# Shaping a minibinder against an Enterococcus YdhG-like protein

The target was a YdhG-like domain-containing protein from Enterococcus: MKDINEFFSTISEPEHRKRAEELFDWTMKSYPQFNVVIKWNQPMFTDHGTFIIAYSSSKKHLSIAPETVAISAFKEAIEKSGYQHTDNIIKITWDQPIDFSLLKKIIDYNIQEKIDYTKFWRE

The starting design was a 68-residue minibinder: SKEELRRFIRINEDTIAEMNKDIAEVDKKLKETGSKSTANELRRMKSYTKDQIPVLKEDIKDAKKELQ

Co-folded model of the target and the binder:
């Protein structure tokens, strides 16, 4: 059940599924040190055992979950990219492009901030 | 297809059930812990799942309408 293929299978529109696959492949290519854990039908990427970022999908959007601290740190940039967000997720509608430059900055921020972390979630 | 819709609904319902079970476990551990660090970690996990559940419920609702 904890298989990435089950995650992709819940994305019924082929174009949306391709977009999610592109994001997953980009992440693994850009960060070959990451491990993937599937929880709540979401790929969660870890570096040395700590959570860095997770992706999920809905009918209306792709969701990026980089933890609350990262959303706060990048709030202005997220909004300038045109994305709505909560405290916990960034929403990229299926008709919006994925801003890979922003995503790289967010992931790199979390890697650096959590370089000494040993627990899965931030305290 | 209708088969794909039923599978989508089942997976999302199972995910909500898993999240609710994990939230209940978090609530129990929060009553038991004296550690501030552990409590904060548990609250972040709970906050994350609470943002997700309404999205899954809306997707289930839409899929059930499409199935009819």
């Amino acid at each position: 059940m904890k298989d990435i293929n089950e995650f992709f299978s819940t994305i019924s529109e082929p174009e949306h599924r391709k977009r999610a696959e592109e994001l997953f492949d980009w992440t693994m290519k850009s960060y070959p040190q990451f491990n993937v854990v599937i929880k709540w039908n979401q790929p969660m990427f870890t570096d040395h055992g700590t959570f860095i970022i997770a992706y999920s999908s809905s009918k209306k959007h792709l969701s990026i979950a980089p933890e609350t601290v990262a959303i706060s740190a990048f709030k202005e940039a997220i909004e300038k990219s045109g994305y709505q967000h909560t405290d916990n997720i960034i929403k990229i509608t299926w008709d919006q492009p994925i801003d890979f430059s922003l995503l790289k900055k967010i992931i790199d921020y979390n890697i650096q901030e959590k370089i000494d972390y040993t627990k899965f979630w931030r305290e | 297809s209708k088969e794909e819709l039923r599978r989508f609904i089942r997976i999302n319902e199972d995910t909500i059930a898993e999240m609710n079970k994990d939230i209940a476990e978090v609530d129990k551990k929060l009553k038991e812990t004296g550690s501030k660090s552990t409590a904060n970690e548990l609250r972040r996990m709970k906050s994350y799942t609470k943002d997700q559940i309404p999205v899954l419920k809306e997707d289930i609702k839409d899929a059930k309408k499409e199935l009819q």

The binder laid two helices across the target. Helix 1 ran from the target's Ser9 and Thr10 to its Lys39 and Trp40. Helix 2 also met Trp40, along with nearby Gln42, and reached the target loops around Trp121, Asn88 and Lys59.

All structures and binding outcomes here were computed from modelled interfaces, and none was measured. Each mutant was compared with the parent sequence, meaning the best design up to that point.

## The far end of helix 2

The Asp62→Gly mutant was set against the parent sequence, and its predicted binding was indistinguishable. Neither residue made a steady contact with the target from this spot on helix 2, so there was probably little to lose. Glycine generally destabilizes helices, but no cost showed here, and the parent sequence kept its aspartate.

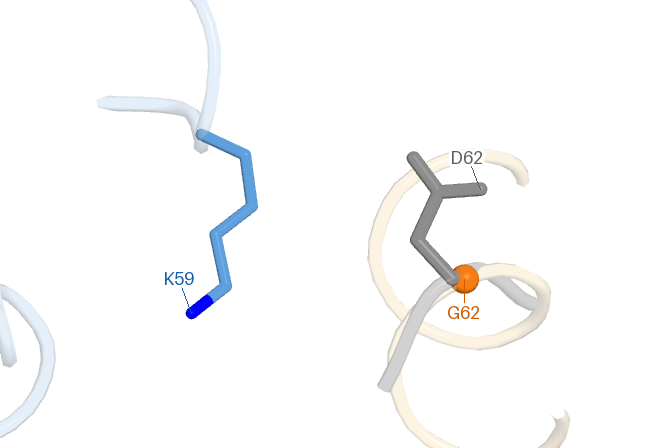
Asp62→Gly near the target's Lys59, with the old side chain in gray, the new residue in orange and the target residue in blue. Throughout, dashed lines are the polar contacts of just the one model drawn; the description keeps to bonds found in a majority of the models.

## Helix 1, around the target's Trp40 and Thr10

In the model, Thr15→Asn appeared to leave the binder worse at binding the target. Threonine had rested against the target's Trp40. Asparagine kept that contact and added a hydrogen bond to the Trp40 backbone, while the binder's Tyr48 stopped packing against the target's Gln42. A polar group must shed water to enter an interface, and the new bond may not have repaid that cost.

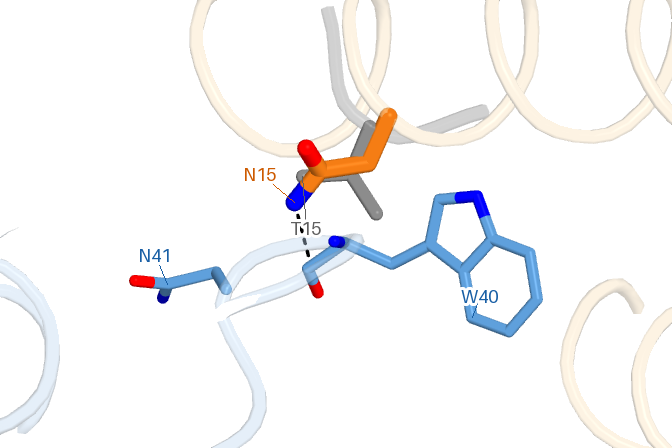
Thr15→Asn beside the target's Trp40 and Asn41.

Asp22→Trp was flagged as probably looser than the parent sequence in predicted binding. Aspartate had formed a salt bridge with the target's Lys39 and a hydrogen bond to Trp40. Tryptophan traded both for packing against Trp40, so either the lost polar contacts or the added bulk could have been responsible.

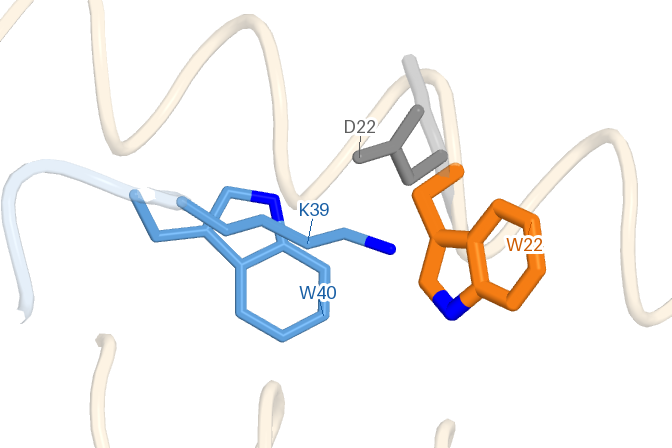
Asp22→Trp with the target's Lys39 and Trp40.

Asp22→Val was classified as neutral for predicted affinity. Valine gave up the same polar contacts and also leaned on the target's Trp40. Elsewhere, the binder's Met45 left Trp40 and its Asp62 met the target's Lys59. The salt bridge therefore seemed dispensable, making size the likelier problem with tryptophan.

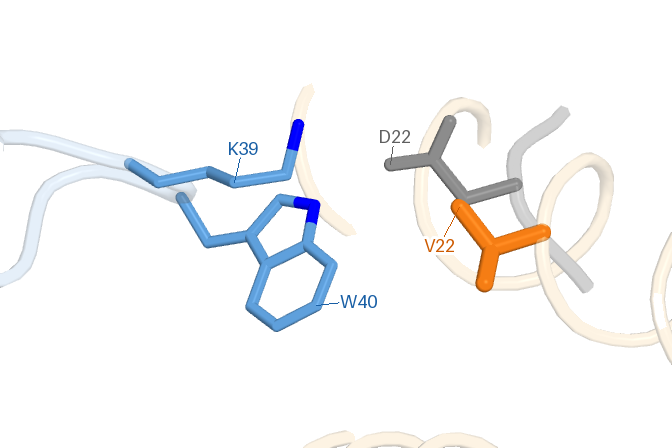
Asp22→Val with the target's Lys39 and Trp40.

The Thr15→Phe mutant underperformed the parent sequence in modelled binding. The ring reached the target's Asn41 as well as Trp40, but the binder's Ile11, Ser37 and Met45 lost their packing against the target's Thr10, Glu123 and Trp40, respectively. Losses spread over both helices suggested that the larger side chain had shifted how the binder sat.

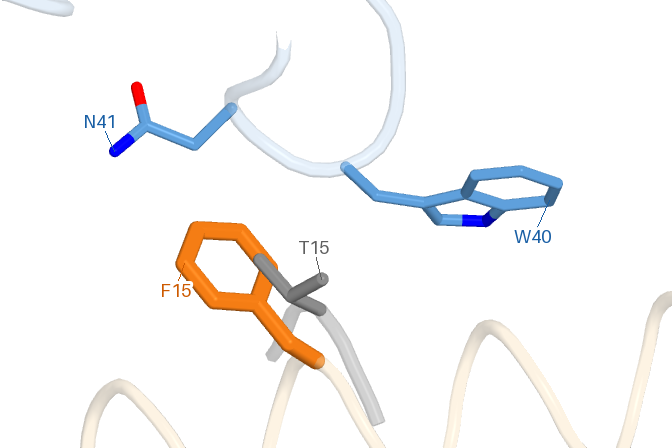
Thr15→Phe beside the target's Trp40 and Asn41.

When Ile11→Ala was set against the parent sequence, their computed binding could not be told apart. Isoleucine had touched the target's Glu6 and Thr10, whereas alanine reached only Thr10. A large hydrophobic side chain seemed unnecessary at this end of helix 1.

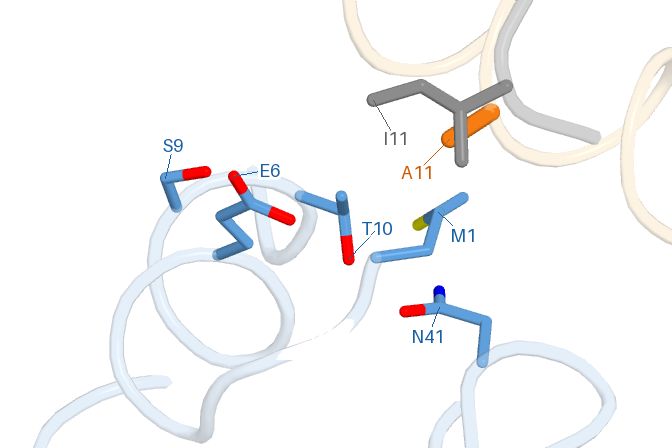
Ile11→Ala among target residues including Glu6, Ser9 and Thr10.

## The target's Lys59 loop and Ser9

Asp59→Ala, on helix 2, appeared to weaken binding in the model. Aspartate had packed against the target's Ser58 and Lys59 and hydrogen-bonded to the Lys59 backbone. Alanine held no lasting contact. The binder's Ser47 and Asp51 also lost hydrogen bonds to the target's Asn88 and Thr86, respectively, suggesting that position 59 helped steady a longer stretch of the helix.

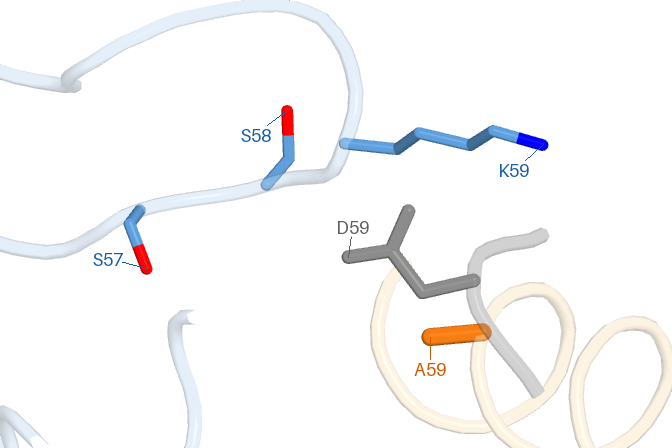
Asp59→Ala beside the target's Ser57, Ser58 and Lys59.

The prediction flagged Asp59→Asn as probably indistinguishable from the parent sequence. Asparagine, similar in shape but uncharged, preserved the packing against the target's Ser58 and the bond to the Lys59 backbone. Read alongside alanine, this implied that the hydrogen bond mattered more than the negative charge.

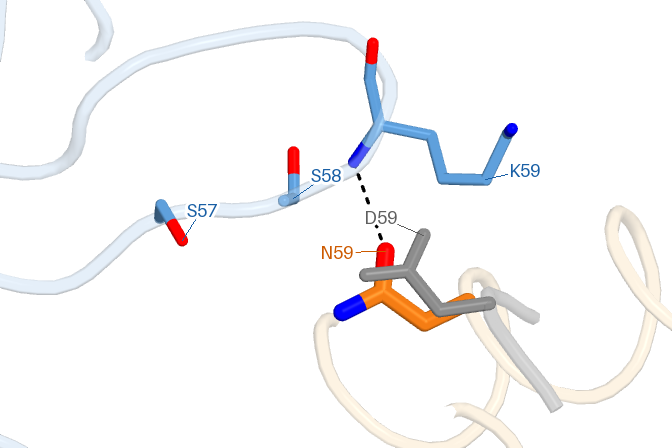
Asp59→Asn beside the target's Ser57, Ser58 and Lys59.

Val55→Met, one helical turn away, was classed as affinity-neutral in the model. Valine had only grazed the target's Ser58 and His61, while the longer methionine reached Ile89. That hydrophobic contact brought no evident benefit, perhaps because pinning down a flexible side chain has its own cost.

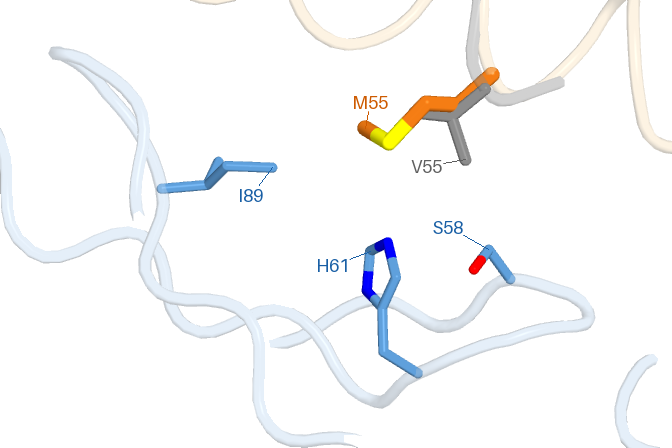
Val55→Met with the target's Ser58, His61 and Ile89.

Back on helix 1, the predicted binding of Arg7→Asn paralleled that of the parent sequence. Arginine's hydrogen bond to the target's Ser9 dwindled to a faint touch, and the binder's Gln52 lost its bond to the target's Gln42. Neither loss registered, and the starting design remained the parent sequence.

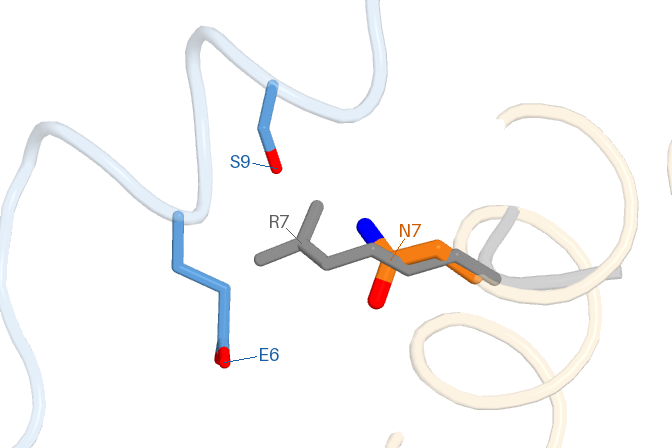
Arg7→Asn near the target's Glu6 and Ser9.

## The middle of helix 2

Set against the parent sequence, Tyr48→His showed superior predicted binding. Tyrosine had packed against the target's Trp40, Gln42 and Ala65 and hydrogen-bonded to Gln42. Histidine retained that bond and settled among the target's aromatic Trp40, Phe51 and Trp121, while the binder's Arg44 gained contact with Trp121. The smaller ring probably fitted this cluster better while still offering Gln42 a polar partner. His48 was carried forward into the new parent sequence.

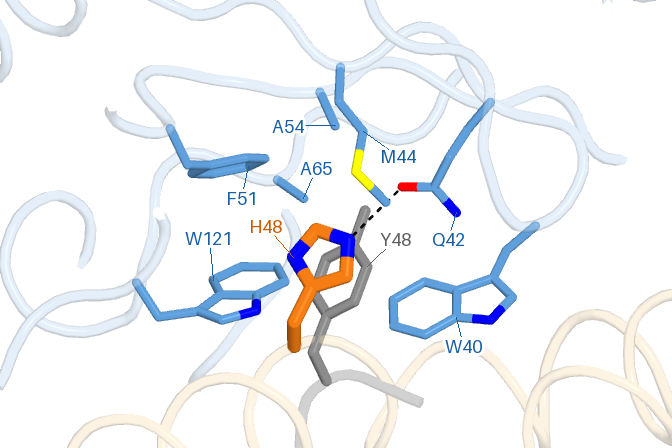
Tyr48→His among target residues including Trp40, Gln42, Phe51, Ala65 and Trp121.

In the model, Arg44→Met appeared to leave the binder no better or worse at binding. Arginine had lain against the target's Trp121 and Arg122, and methionine kept only the Arg122 contact. Neither the positive charge nor the recently gained Trp121 contact seemed essential.

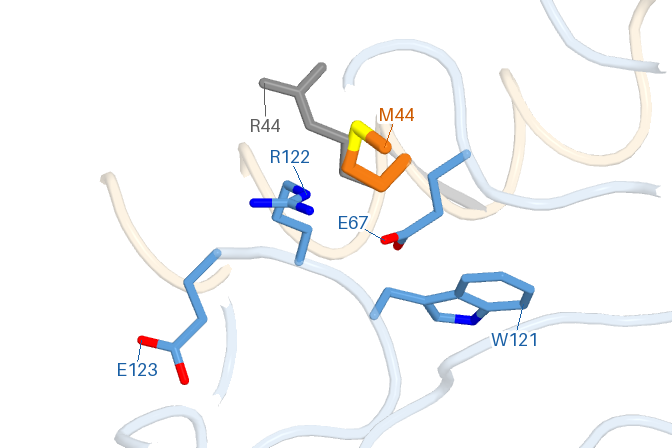
The binder's Arg44→Met with the target's Glu67, Trp121, Arg122 and Glu123.

## Contacts with the target's Lys59, Thr10 and Trp40

Asp59→Lys was flagged as probably far looser than the parent sequence in predicted binding. The model could not place this mutant reliably, so there were no new contacts to interpret. A long, positive side chain would be a poor substitute for aspartate as a hydrogen-bond acceptor, and it might also repel the target's own Lys59.

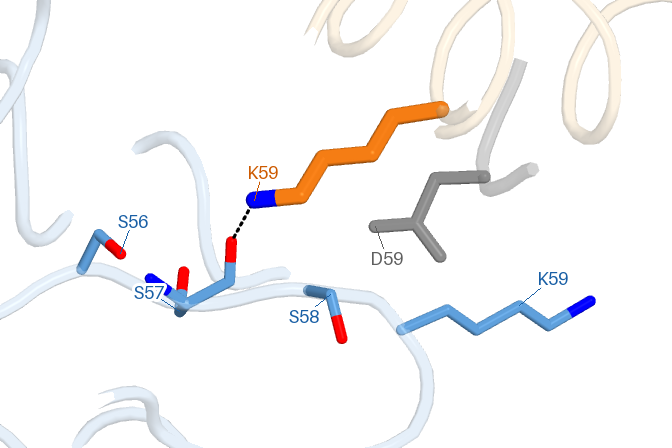
The binder's Asp59→Lys near the target's Ser56, Ser57, Ser58 and Lys59.

Ile11→Val fell into the neutral class for computed affinity. In this parent sequence, isoleucine packed only against the target's Thr10, and valine did the same. As with alanine, a smaller side chain seemed sufficient, and the mutation was not kept.

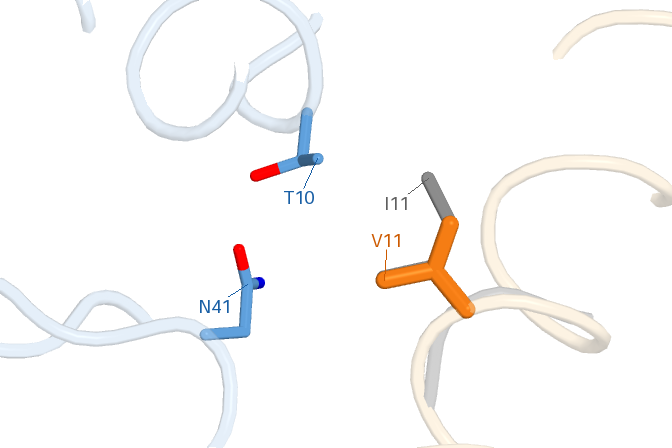
Ile11→Val with the target's Thr10 and Asn41.

The Thr15→Met mutant underperformed the parent sequence by a wide margin in predicted binding. Methionine lay against the target's Asn41 in place of Trp40, and the binder's Ile11 and Ser37 lost their packing against the target's Thr10 and Glu123. Asparagine, phenylalanine and methionine all reach farther than threonine and lack its branch next to the backbone, so this position probably suited a compact shape.

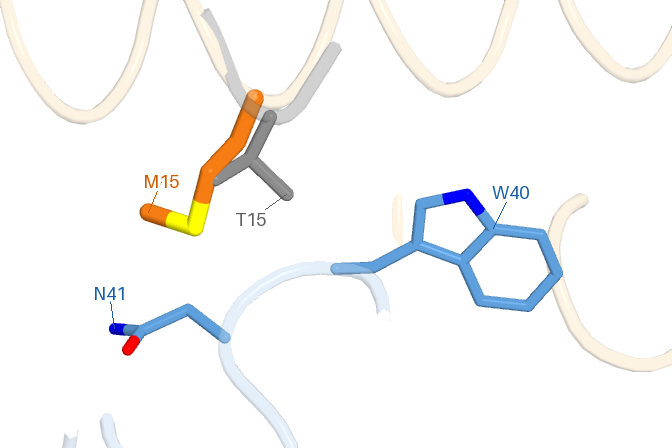
Thr15→Met beside the target's Trp40 and Asn41.

## The target's Asn88 and Trp121 loops

When Asp51→Gln was set against the parent sequence, its modelled binding was far inferior. From helix 2, aspartate had hydrogen-bonded to the target's Thr86 and to both the side chain and backbone of Asn88. Glutamine still touched Asn88 and Ile89 but made none of those bonds, and the backbone of the binder's Ser47 lost its bond to Asn88 too. The loop seemed to need a short carboxylate, although this mutation could not separate length from charge.

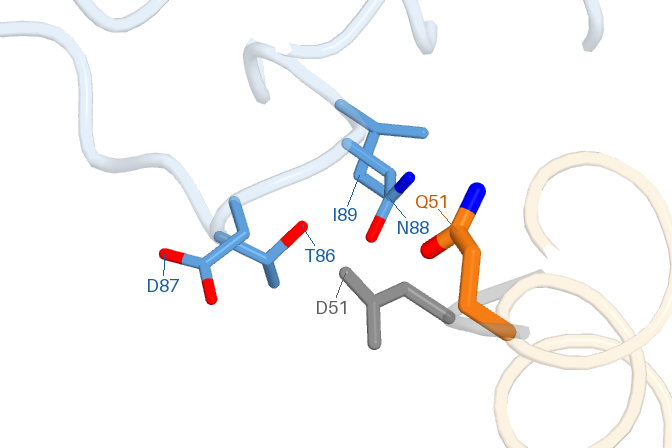
Asp51→Gln with the target's Thr86, Asp87, Asn88 and Ile89.

In the model, Glu41→Lys appeared to leave the binder better at binding the target. Glutamate had packed against the target's Lys119 and Trp121 and formed a salt bridge with Lys119, whereas lysine merely brushed Trp121. Those local changes did not explain the gain. Farther along helix 2, however, Arg44 acquired a hydrogen bond to the backbone of the target's Arg122, and His48 met the target's Met44, so the helix may have settled more favorably. Lys41 joined His48 in the parent sequence.

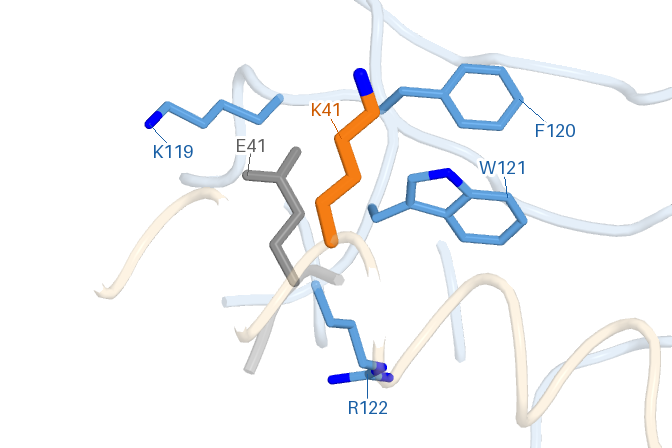
Glu41→Lys with the target's Lys119, Phe120, Trp121 and Arg122.

Ser37→Asn was flagged as probably indistinguishable from the new parent sequence in computed binding. Near the start of helix 2, serine had hydrogen-bonded to the target's Lys119, while asparagine only skimmed Glu123. The binder's Arg44 also lost its bond to the target's Arg122 backbone, which argued against that bond alone explaining the benefit of Lys41.

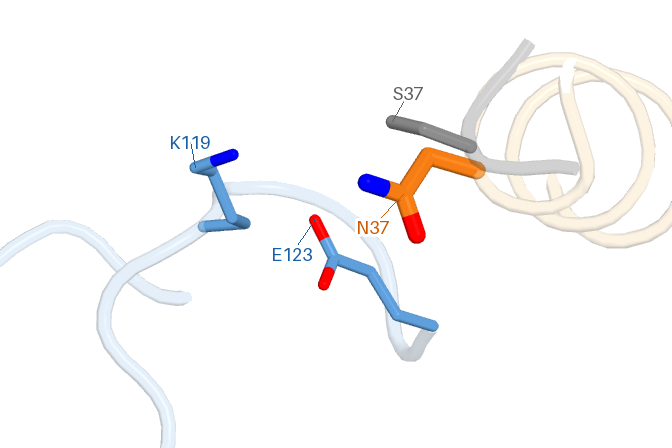
Ser37→Asn near the target's Lys119 and Glu123.

The Arg44→Gln mutant paralleled the parent sequence in predicted binding. Glutamine maintained the packing against the target's Trp121 and Arg122 without the backbone hydrogen bond. Together with methionine, it suggested that several fairly long side chains could serve here. Arginine stayed.

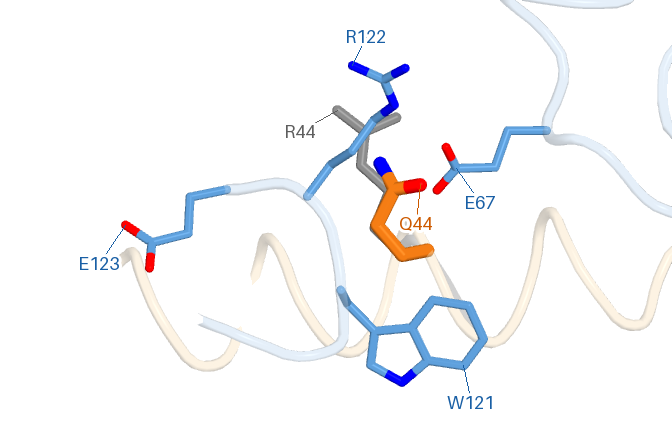
Arg44→Gln with the target's Glu67, Trp121, Arg122 and Glu123.

## The whole interface

The best design carried Tyr48→His and Glu41→Lys: SKEELRRFIRINEDTIAEMNKDIAEVDKKLKETGSKSTANKLRRMKSHTKDQIPVLKEDIKDAKKELQ

It was predicted to bind far better than the starting design, and its interface was modelled with confidence.

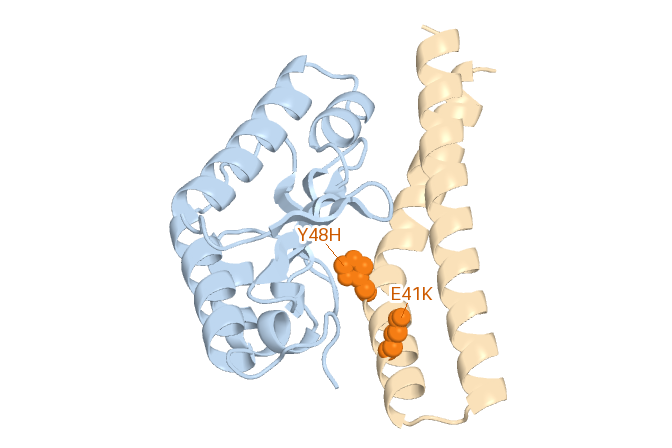
The whole final complex, with the target in pale blue, the binder in pale orange and the mutated side chains, His48 and Lys41, as orange spheres.

The predictions favored a binder built around the target's Trp40, which was surrounded by the binder's Thr15, Glu18, Met19, Met45, His48 and Thr49. At binder position 48, they preferred a small aromatic ring that could fit among the target's Trp40, Phe51 and Trp121 while hydrogen-bonding to Gln42. At position 15, compact threonine did better than every replacement tried.

Along helix 2, the predictions favored short hydrogen-bond acceptors facing the target's loops: aspartate at binder position 51 for Thr86 and Asn88, and aspartate or asparagine at position 59 for the Lys59 backbone. Lysine was preferred over glutamate at binder position 41, for reasons the contacts left unclear. Binder positions 7, 11, 37, 44, 55 and 62 tolerated the substitutions tried.

For predicted affinity, the binder changes to avoid were longer side chains at position 15, tryptophan's bulk at 22, glutamine at 51, and alanine or especially lysine at 59.